Side-chain replacements in a minibinder against an ester cyclase

The target was an ester cyclase from unclassified Haladaptatus.

Target sequence: MAVPASENERILTRIATEVWSEGKMDVLKEVMADDVGGQLPGVGDLHTREDYERAVEAYRTAFPDFTVDFQELIPADDVVTMRYTVRGTHDGEMMGIAPTGNKAEMQGSTILRFKDGKVVEEWNYGDMSGLLQQLGAM

Starting binder sequence: NDIGRKLSPKERRAAEFILRTAQHFLRMVKEMGRSGELDPAKAANIEAARRRLIRYYKLYLEAGQ

Predicted structure:
């Protein structure tokens, strides 16, 4: 993982590692707006930071060893774009799909917009059909 | 969560998230079944379960005002 070159890159890195991989939800209160918008794979629209927290919890319940691997990280002004691979073992319920024990990965890309040092939007598009195929579609 | 119990603001927001997410996932799975990305029979099973969840949470939210 590359060392962040800017505060926005550092914030994204903290979200990916401390929140998604380690479950440290209090980080979101520091770096994400209360009314954060956008969308996440499988979840759909975000209206609040609490929605984001619930999405993290849902994915971490389904994949307790969830990890994020940065493929490309591209800052531009108030935006950071990332191409990623997430990985985990399907050991919990995922959106109504009973645990399979399968190891799975999902590639995707996301765009985060920052204002005053906080994430105000995230538009995240992952290969959900590929993920569901790895889980046997049930 | 009993149907008819008054919901706190936090409980209501959590249920609304579940409902929105289920509706989104249902639309996504329907399209995957239609396109052949997901086996149509398996897509239909997921859809049926998601429709039941959506029905429950609509009632839960309506009754818990």
């Amino acid at each position: 993982m590359a060392v962040p070159a800017s505060e926005n890159e550092r914030i994204l890195t903290r979200i990916a590692t401390e929140v998604w991989s380690e479950g440290k939800m209090d980080v979101l209160k520091e770096v994400m707006a209360d009314d954060v918008g956008g969308q996440l794979p499988g979840v759909g629209d975000l209206h609040t930071r609490e929605d984001y927290e619930r999405a993290v919890e849902a994915y971490r319940t389904a994949f307790p060893d969830f990890t994020v691997d940065f493929q490309e990280l591209i800052p531009a002004d108030d935006v950071v774009t990332m191409r990623y691979t997430v990985r985990g073992t399907h050991d919990g319920e995922m959106m109504g799909i009973a645990p399979t024990g399968n190891k799975a990965e999902m590639q995707g890309s996301t765009i985060l917009r920052f204002k005053d040092g906080k994430v105000v939007e995230e538009w995240n598009y992952g290969d959900m059909s590929g993920l569901l195929q790895q889980l046997g579609a049930m | 969560n009993d149907i008819g119990r008054k919901l706190s603001p936090k409980e209501r927001r959590a249920a609304e998230f579940i409902l929105r997410t289920a509706q989104h996932f249902l639309r996504m799975v329907k399209e995957m079944g239609r396109s052949g990305e997901l086996d149509p029979a398996k897509a239909a099973n997921i859809e049926a379960a998601r429709r039941r969840l959506i029905r429950y949470y609509k009632l839960y939210l309506e009754a818990g005002q």

All structures and binding changes described here were computational predictions, not experimental observations.

The first variant carried Lys42Ile in binder helix 2, and in its presence predicted binding appeared enhanced. The lysine had rested against target Ala137, whereas isoleucine lay against Gly136, and binder Leu38 gained contact with target Gln133. A compact nonpolar side chain may have suited this helix end better than a flexible cation. This variant became the baseline.

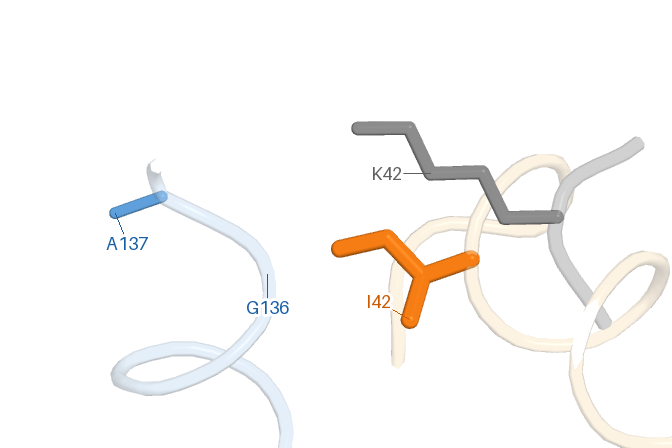
Lys42Ile beside target Gly136 and Ala137, with the old side chain gray, the new one orange and target residues blue. Each close-up shows one of several predicted models, with close polar atoms joined by dashes; the text counts only contacts that most of the models share.

In the modelled complex, Ala14Leu/Val29Leu in helix 1 was a strongly affinity-reducing change. Binder Ala14 had only grazed target Arg54, as Val29 had target Leu132, and the variant could not be placed reliably. Leucine may have been too bulky at either site, but the two were not tested separately. The baseline was kept.

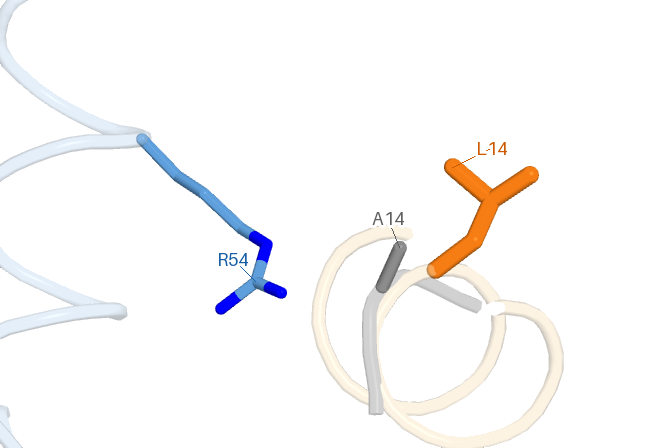
Ala14Leu beside target Arg54.

Once Arg13His/Phe25His was in helix 1, predicted affinity was far lower. Binder Arg13 had formed a salt bridge with target Glu50, and Phe25 had covered target Gly42, Met95 and Leu132. No convincing bound arrangement remained. Histidine is mostly uncharged yet polar, so it could have weakened either the charge pair or the nonpolar packing. Neither replacement was retained.

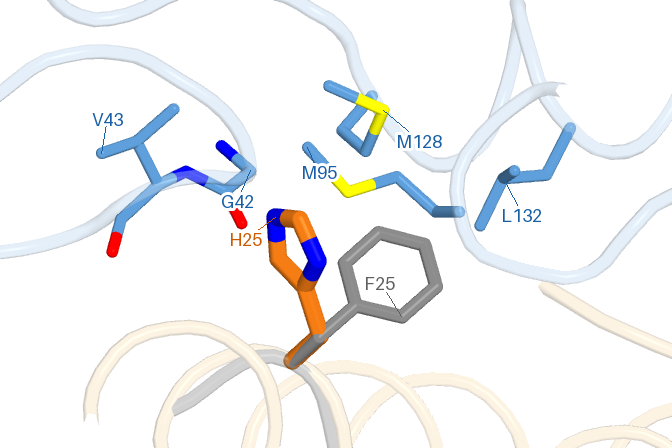
Phe25His among target Gly42, Val43, Met95, Met128 and Leu132.

The computed binding outlook for Arg50Thr in helix 2 was strongly negative. Arginine had lain along target Met95 and hydrogen-bonded to its backbone, and with threonine the binder found no dependable position. The short, branched side chain probably could not reach Met95, and it also favors helices less. Arg50 stayed.

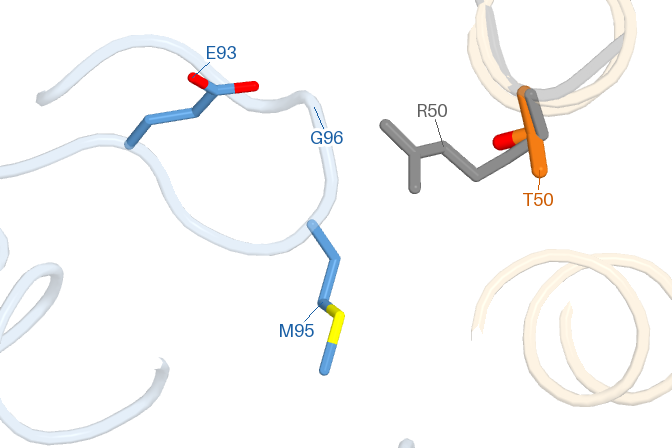
Arg50Thr near target Glu93, Met95 and Gly96.

With Ile46Met alone included in helix 2, the binder was predicted to underperform the baseline. Methionine kept the contact with target Ile97 and added Leu132, while a backbone hydrogen bond to target Gln133 passed from binder Glu37 to Asp39. These contacts did not explain the decline. The replacement was set aside.

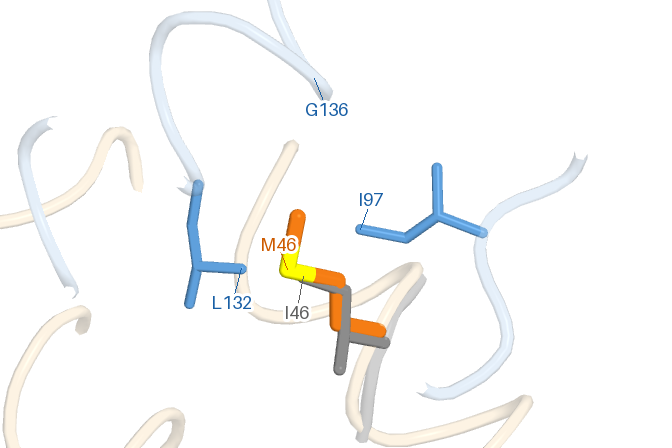
Ile46Met among target Ile97, Leu132 and Gly136.

In the presence of Thr21Phe/Leu53Arg, modelled binding appeared enhanced. On helix 1, threonine had touched only target Val43, while phenylalanine also reached Gly42, Ala58, Tyr59 and Met95. Binder position 53 in helix 2 made no lasting contact before or after. Elsewhere, binder Ala14 settled against target Arg54 and Ile46 against target Leu132, binder Arg13 no longer sat near the like charge of Arg54, and the backbone bond to target Gln133 moved from binder Glu37 to Asp39. The ring filling a largely nonpolar patch was a plausible explanation, although neither replacement was isolated. Both entered the baseline.

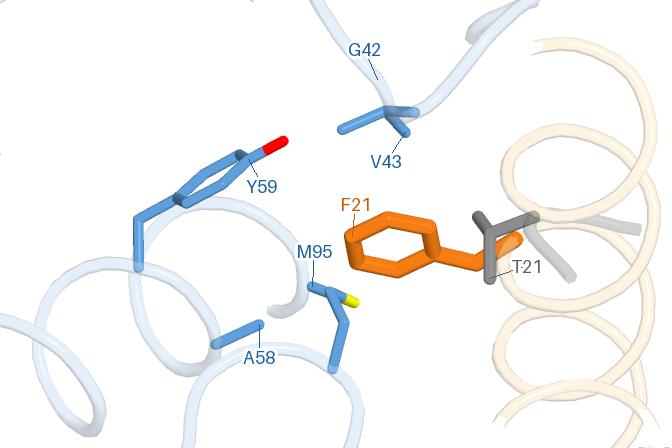
Thr21Phe among target Gly42, Val43, Ala58, Tyr59 and Met95.

For the binder in complex with the target, Arg13His/Phe25Tyr/Ala49Thr/Arg50Phe was computed to reduce affinity sharply. No reliable complex emerged. The replacements removed the arginines that had bonded to target Glu50 and Met95, and added hydroxyls where binder Phe25 had met a nonpolar patch and Ala49 had sat against target Gly96. Any of these could have contributed, and all were dropped.

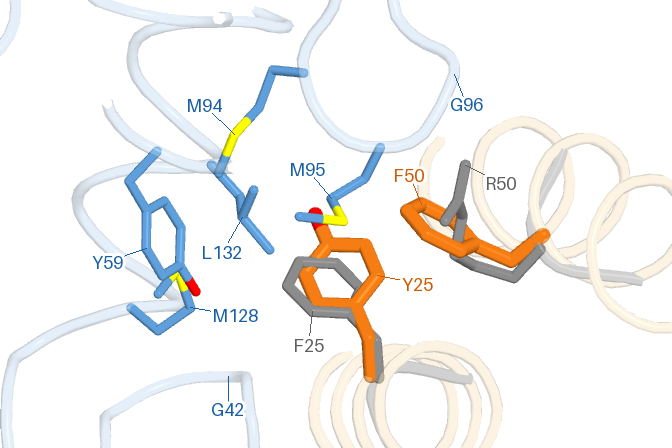
Phe25Tyr and Arg50Phe near target Gly42, Met94, Met95, Gly96, Met128 and Leu132.

Once Asp39Asn was in the binder's loop, predicted affinity was essentially unchanged. The hydrogen bond to target Gln133 survived, as suited a backbone interaction with little need for the side-chain charge. Binder Phe21 lost contact with target Tyr59 at no evident cost. The baseline stood.

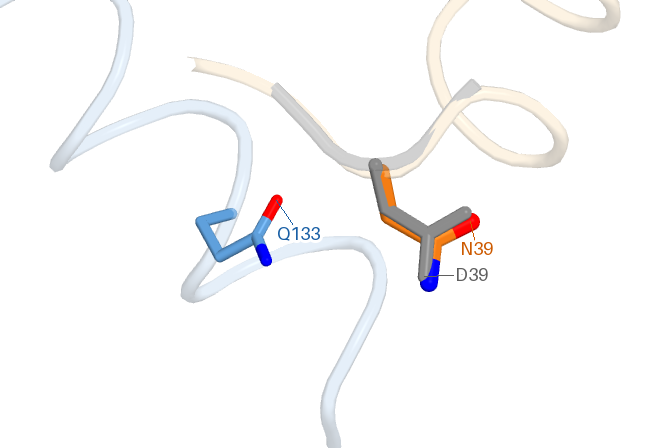
Asp39Asn beside target Gln133.

The predicted binding outlook for Met32Phe/Asp39Asn was neutral. On helix 1, phenylalanine kept methionine's contacts with target Met128 and Ser129 and added Leu132. Binder Asn39 held the bond to target Gln133, and Phe21 again lost target Tyr59. The ring appeared to fit without a net benefit, and the pair was not adopted.

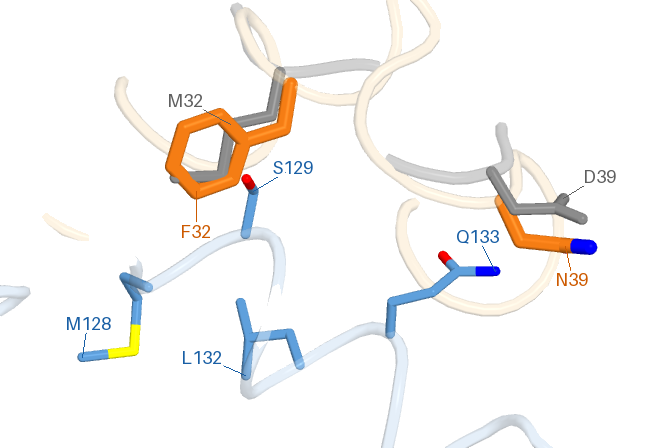
Met32Phe and Asp39Asn near target Met128, Ser129, Leu132 and Gln133.

As long as Arg13Tyr/Met32Lys/Glu37Ala/Ile46Leu was included, the binder was expected to fall far below the baseline. Its placement became uncertain. Binder Glu37 had only brushed the target, but the other replacements removed the partner of target Glu50, put a charge where methionine had met target Met128, and reshaped the side chain facing target Ile97 and Leu132. Their effects could not be separated, and none was kept.

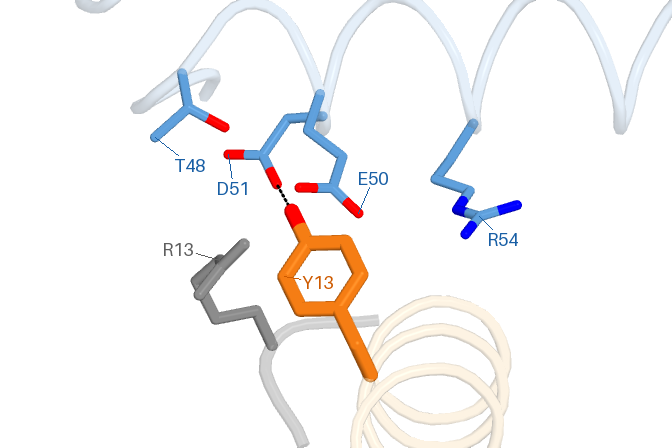
Arg13Tyr near target Thr48, Glu50, Asp51 and Arg54.

In the presence of Ile42Glu/Ile46Met, predicted binding appeared greatly diminished. Binder Ile42 had lain against target Gln133 and Gly136, and Ile46 against target Ile97 and Leu132. Without them no trustworthy complex was found. Ile46Met had already been unfavorable alone, and a nearby charge may have further unsettled helix 2 packing in this background. The baseline was unchanged.

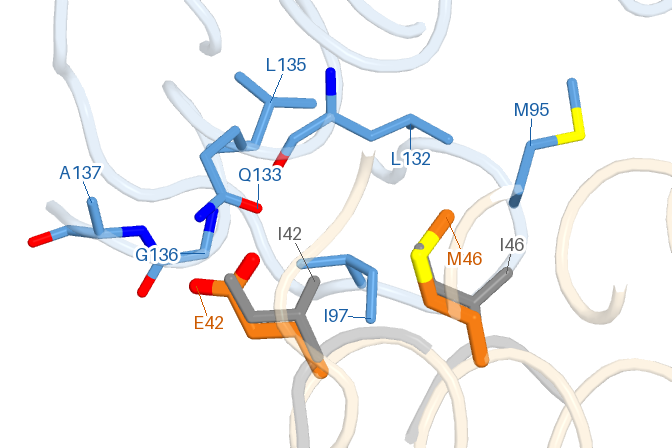
Ile42Glu and Ile46Met near target Ile97, Leu132, Gln133 and Gly136.

In the modelled complex, Arg13His/Asn45Tyr was an affinity-neutral change. Histidine traded the salt bridge with target Glu50 for hydrogen bonds to Thr48 and Asp51. Binder position 45 in helix 2, previously without a steady partner, reached target Ile97. Meanwhile binder Phe21 lost target Tyr59 and Phe25 lost target Met128, so gains and losses may have cancelled. The pair was not carried forward.

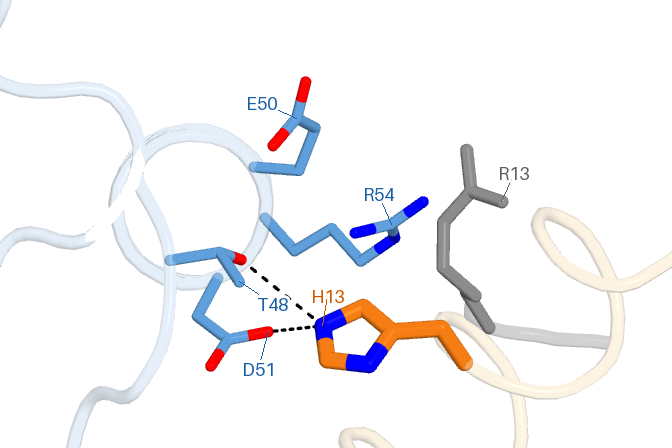
Arg13His near target Thr48, Glu50, Asp51 and Arg54.

Once Phe25Tyr/Met32Trp/Asp39Tyr/Ala49Val was in the sequence, computed affinity was far lower. Every replacement added bulk at a contact: binder positions 25 and 32 at target Met128, 39 at target Gln133, and 49 at target Gly96. Crowding was plausible, but there was no dependable structure in which to check it. The variant was discarded.

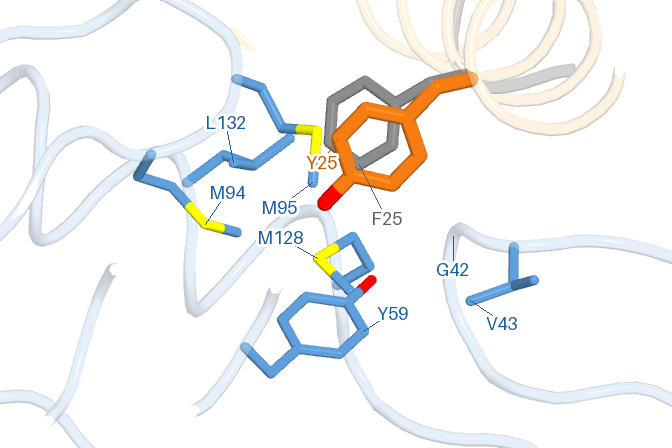
Phe25Tyr among target Gly42, Met94, Met95, Met128 and Leu132.

The modelled binding outlook for Phe17Met/Ala49Met was strongly negative. Binder Phe17 had spread from helix 1 across target Val43, Asp51, Arg54 and Ala55, while Ala49 had fitted against target Gly96. The variant had no well-defined binding position, perhaps through losing the flat ring, forcing a long chain into a small space, or both. The baseline was retained.

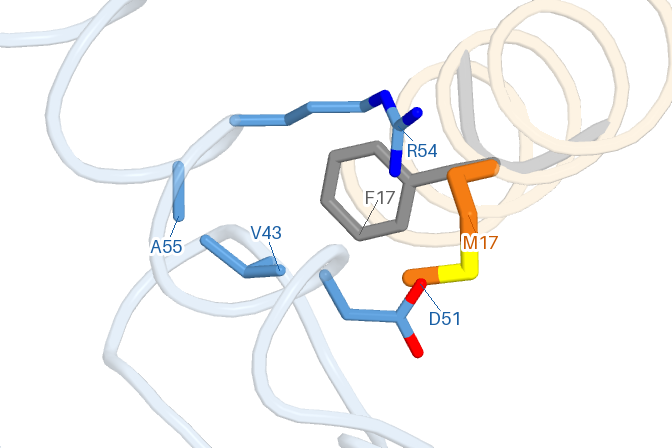
Phe17Met among target Val43, Asp51, Arg54 and Ala55.

As long as Met32Phe/Ile42Glu/Ile46Met/Arg50Leu was included, the binder was predicted to outbind the baseline. Binder Phe32 added target Leu132 to its contacts, while Glu42 kept only target Gly136 and Met46 only target Ile97. Binder Leu50 stayed against target Met95 without arginine's hydrogen bond, and binder Arg53 joined it there. Binder Ala49 shifted from target Gly96 to Ile97, Phe21 lost target Tyr59, and the backbone bond to target Gln133 returned from binder Asp39 to Glu37.

Ile42Glu/Ile46Met had fared very badly as a pair, so Met32Phe, Arg50Leu or both evidently changed its effect. Leucine, unlike threonine, offers a helix-friendly, wholly nonpolar side chain, which may have let helix 2 settle differently. All four replacements entered the baseline.

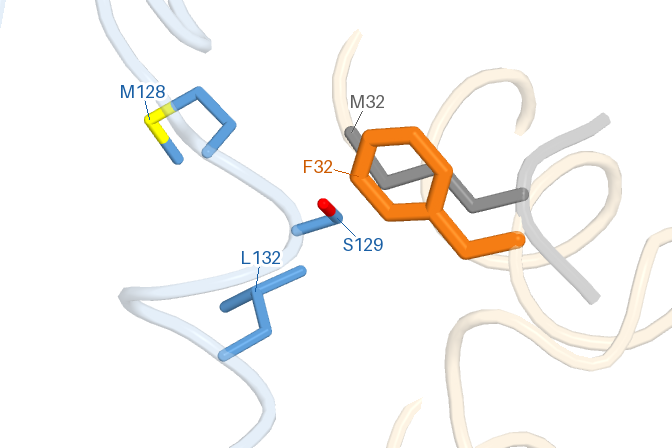
Met32Phe beside target Met128, Ser129 and Leu132.

In the presence of Phe25Tyr/Glu37Thr, computed binding appeared greatly diminished. Tyrosine kept target Gly42, Met94 and Met128 but exchanged Leu132 for Ile97, which binder Leu50 also reached. In the loop, threonine retained the backbone bond to target Gln133 but lost glutamate's hydrogen bond to Ser129. Either that loss or a hydroxyl in nonpolar surroundings could have been responsible. Neither replacement was kept.

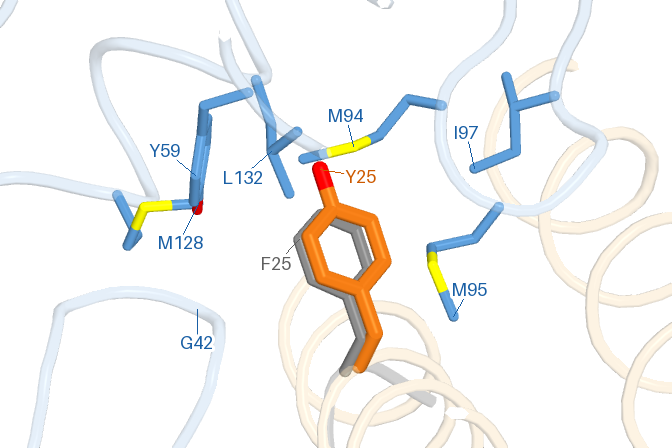
Phe25Tyr among target Gly42, Met94, Ile97, Met128 and Leu132.

For the binder in complex with the target, Arg13His/Ala14Gln/Phe17Tyr/Phe32Ser was predicted to be strongly affinity-reducing. The binder could not be positioned with any certainty. Its residues 13, 14 and 17 had together engaged target Val43, Glu50, Asp51 and Arg54, and Phe32 had covered target Met128, Ser129 and Leu132. More polar packing residues may have loosened both ends of the helix 1 contact. The baseline stood.

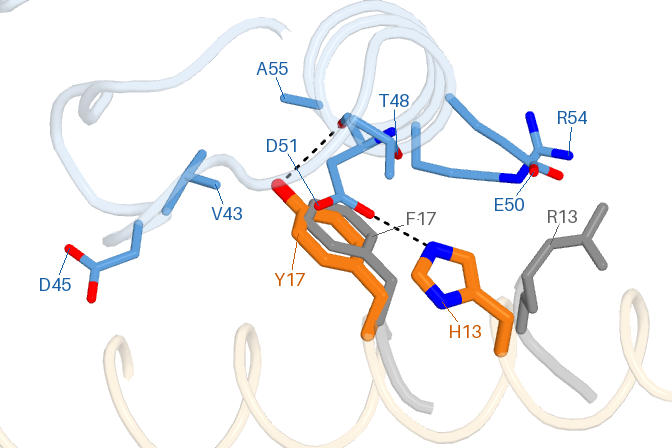
Phe17Tyr and Arg13His near target Val43, Glu50, Asp51 and Arg54.

Once Ala48Arg was in helix 2, expected affinity was about the same. Neither side chain made a persistent contact with the target, which probably explained the tolerance for added size and charge. Alanine was retained.

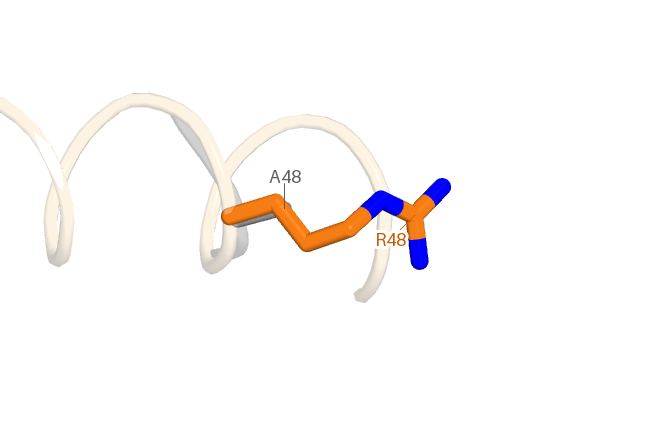
Ala48Arg, with no target residue near enough to draw.

The best design combined Thr21Phe/Met32Phe/Lys42Glu/Ile46Met/Arg50Leu/Leu53Arg. It was predicted to bind far better than the starting binder, with a confidently modelled interface.

Final binder sequence: NDIGRKLSPKERRAAEFILRFAQHFLRMVKEFGRSGELDPAEAANMEAALRRRIRYYKLYLEAGQ

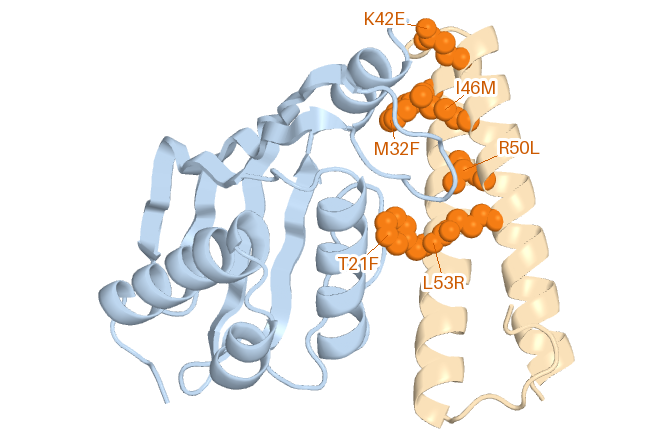
The final complex, with the target pale blue, the binder pale orange and side chains differing from the start as orange spheres.

Overall, the predictions favored an aromatic, largely nonpolar face on binder helix 1: Phe17 against target Val43, Asp51 and Arg54, Phe21 against target Gly42, Val43, Ala58 and Met95, and Phe25 and Phe32 against target Met128 and Leu132. Methionine also served at position 32. Binder His24 and Met28, never varied, packed around target Gly42. At the edges, binder Arg13 and Arg20 paired with target Glu50 and Asp51, although histidine was tolerated at 13 in one variant, and binder Glu37 hydrogen-bonded to target Ser129 and Gln133.

On helix 2, the predictions favored nonpolar Met46, Ala49 and Leu50, together with Arg53, over target Met95 and Ile97, but Met46 and Glu42 succeeded only alongside Phe32 and Leu50. They argued against threonine at binder position 50. Polar groups at 25, lysine or serine at 32, replacing Phe17, and enlarging Ala14 or Ala49 also appeared best avoided, though that evidence came entirely from combined replacements.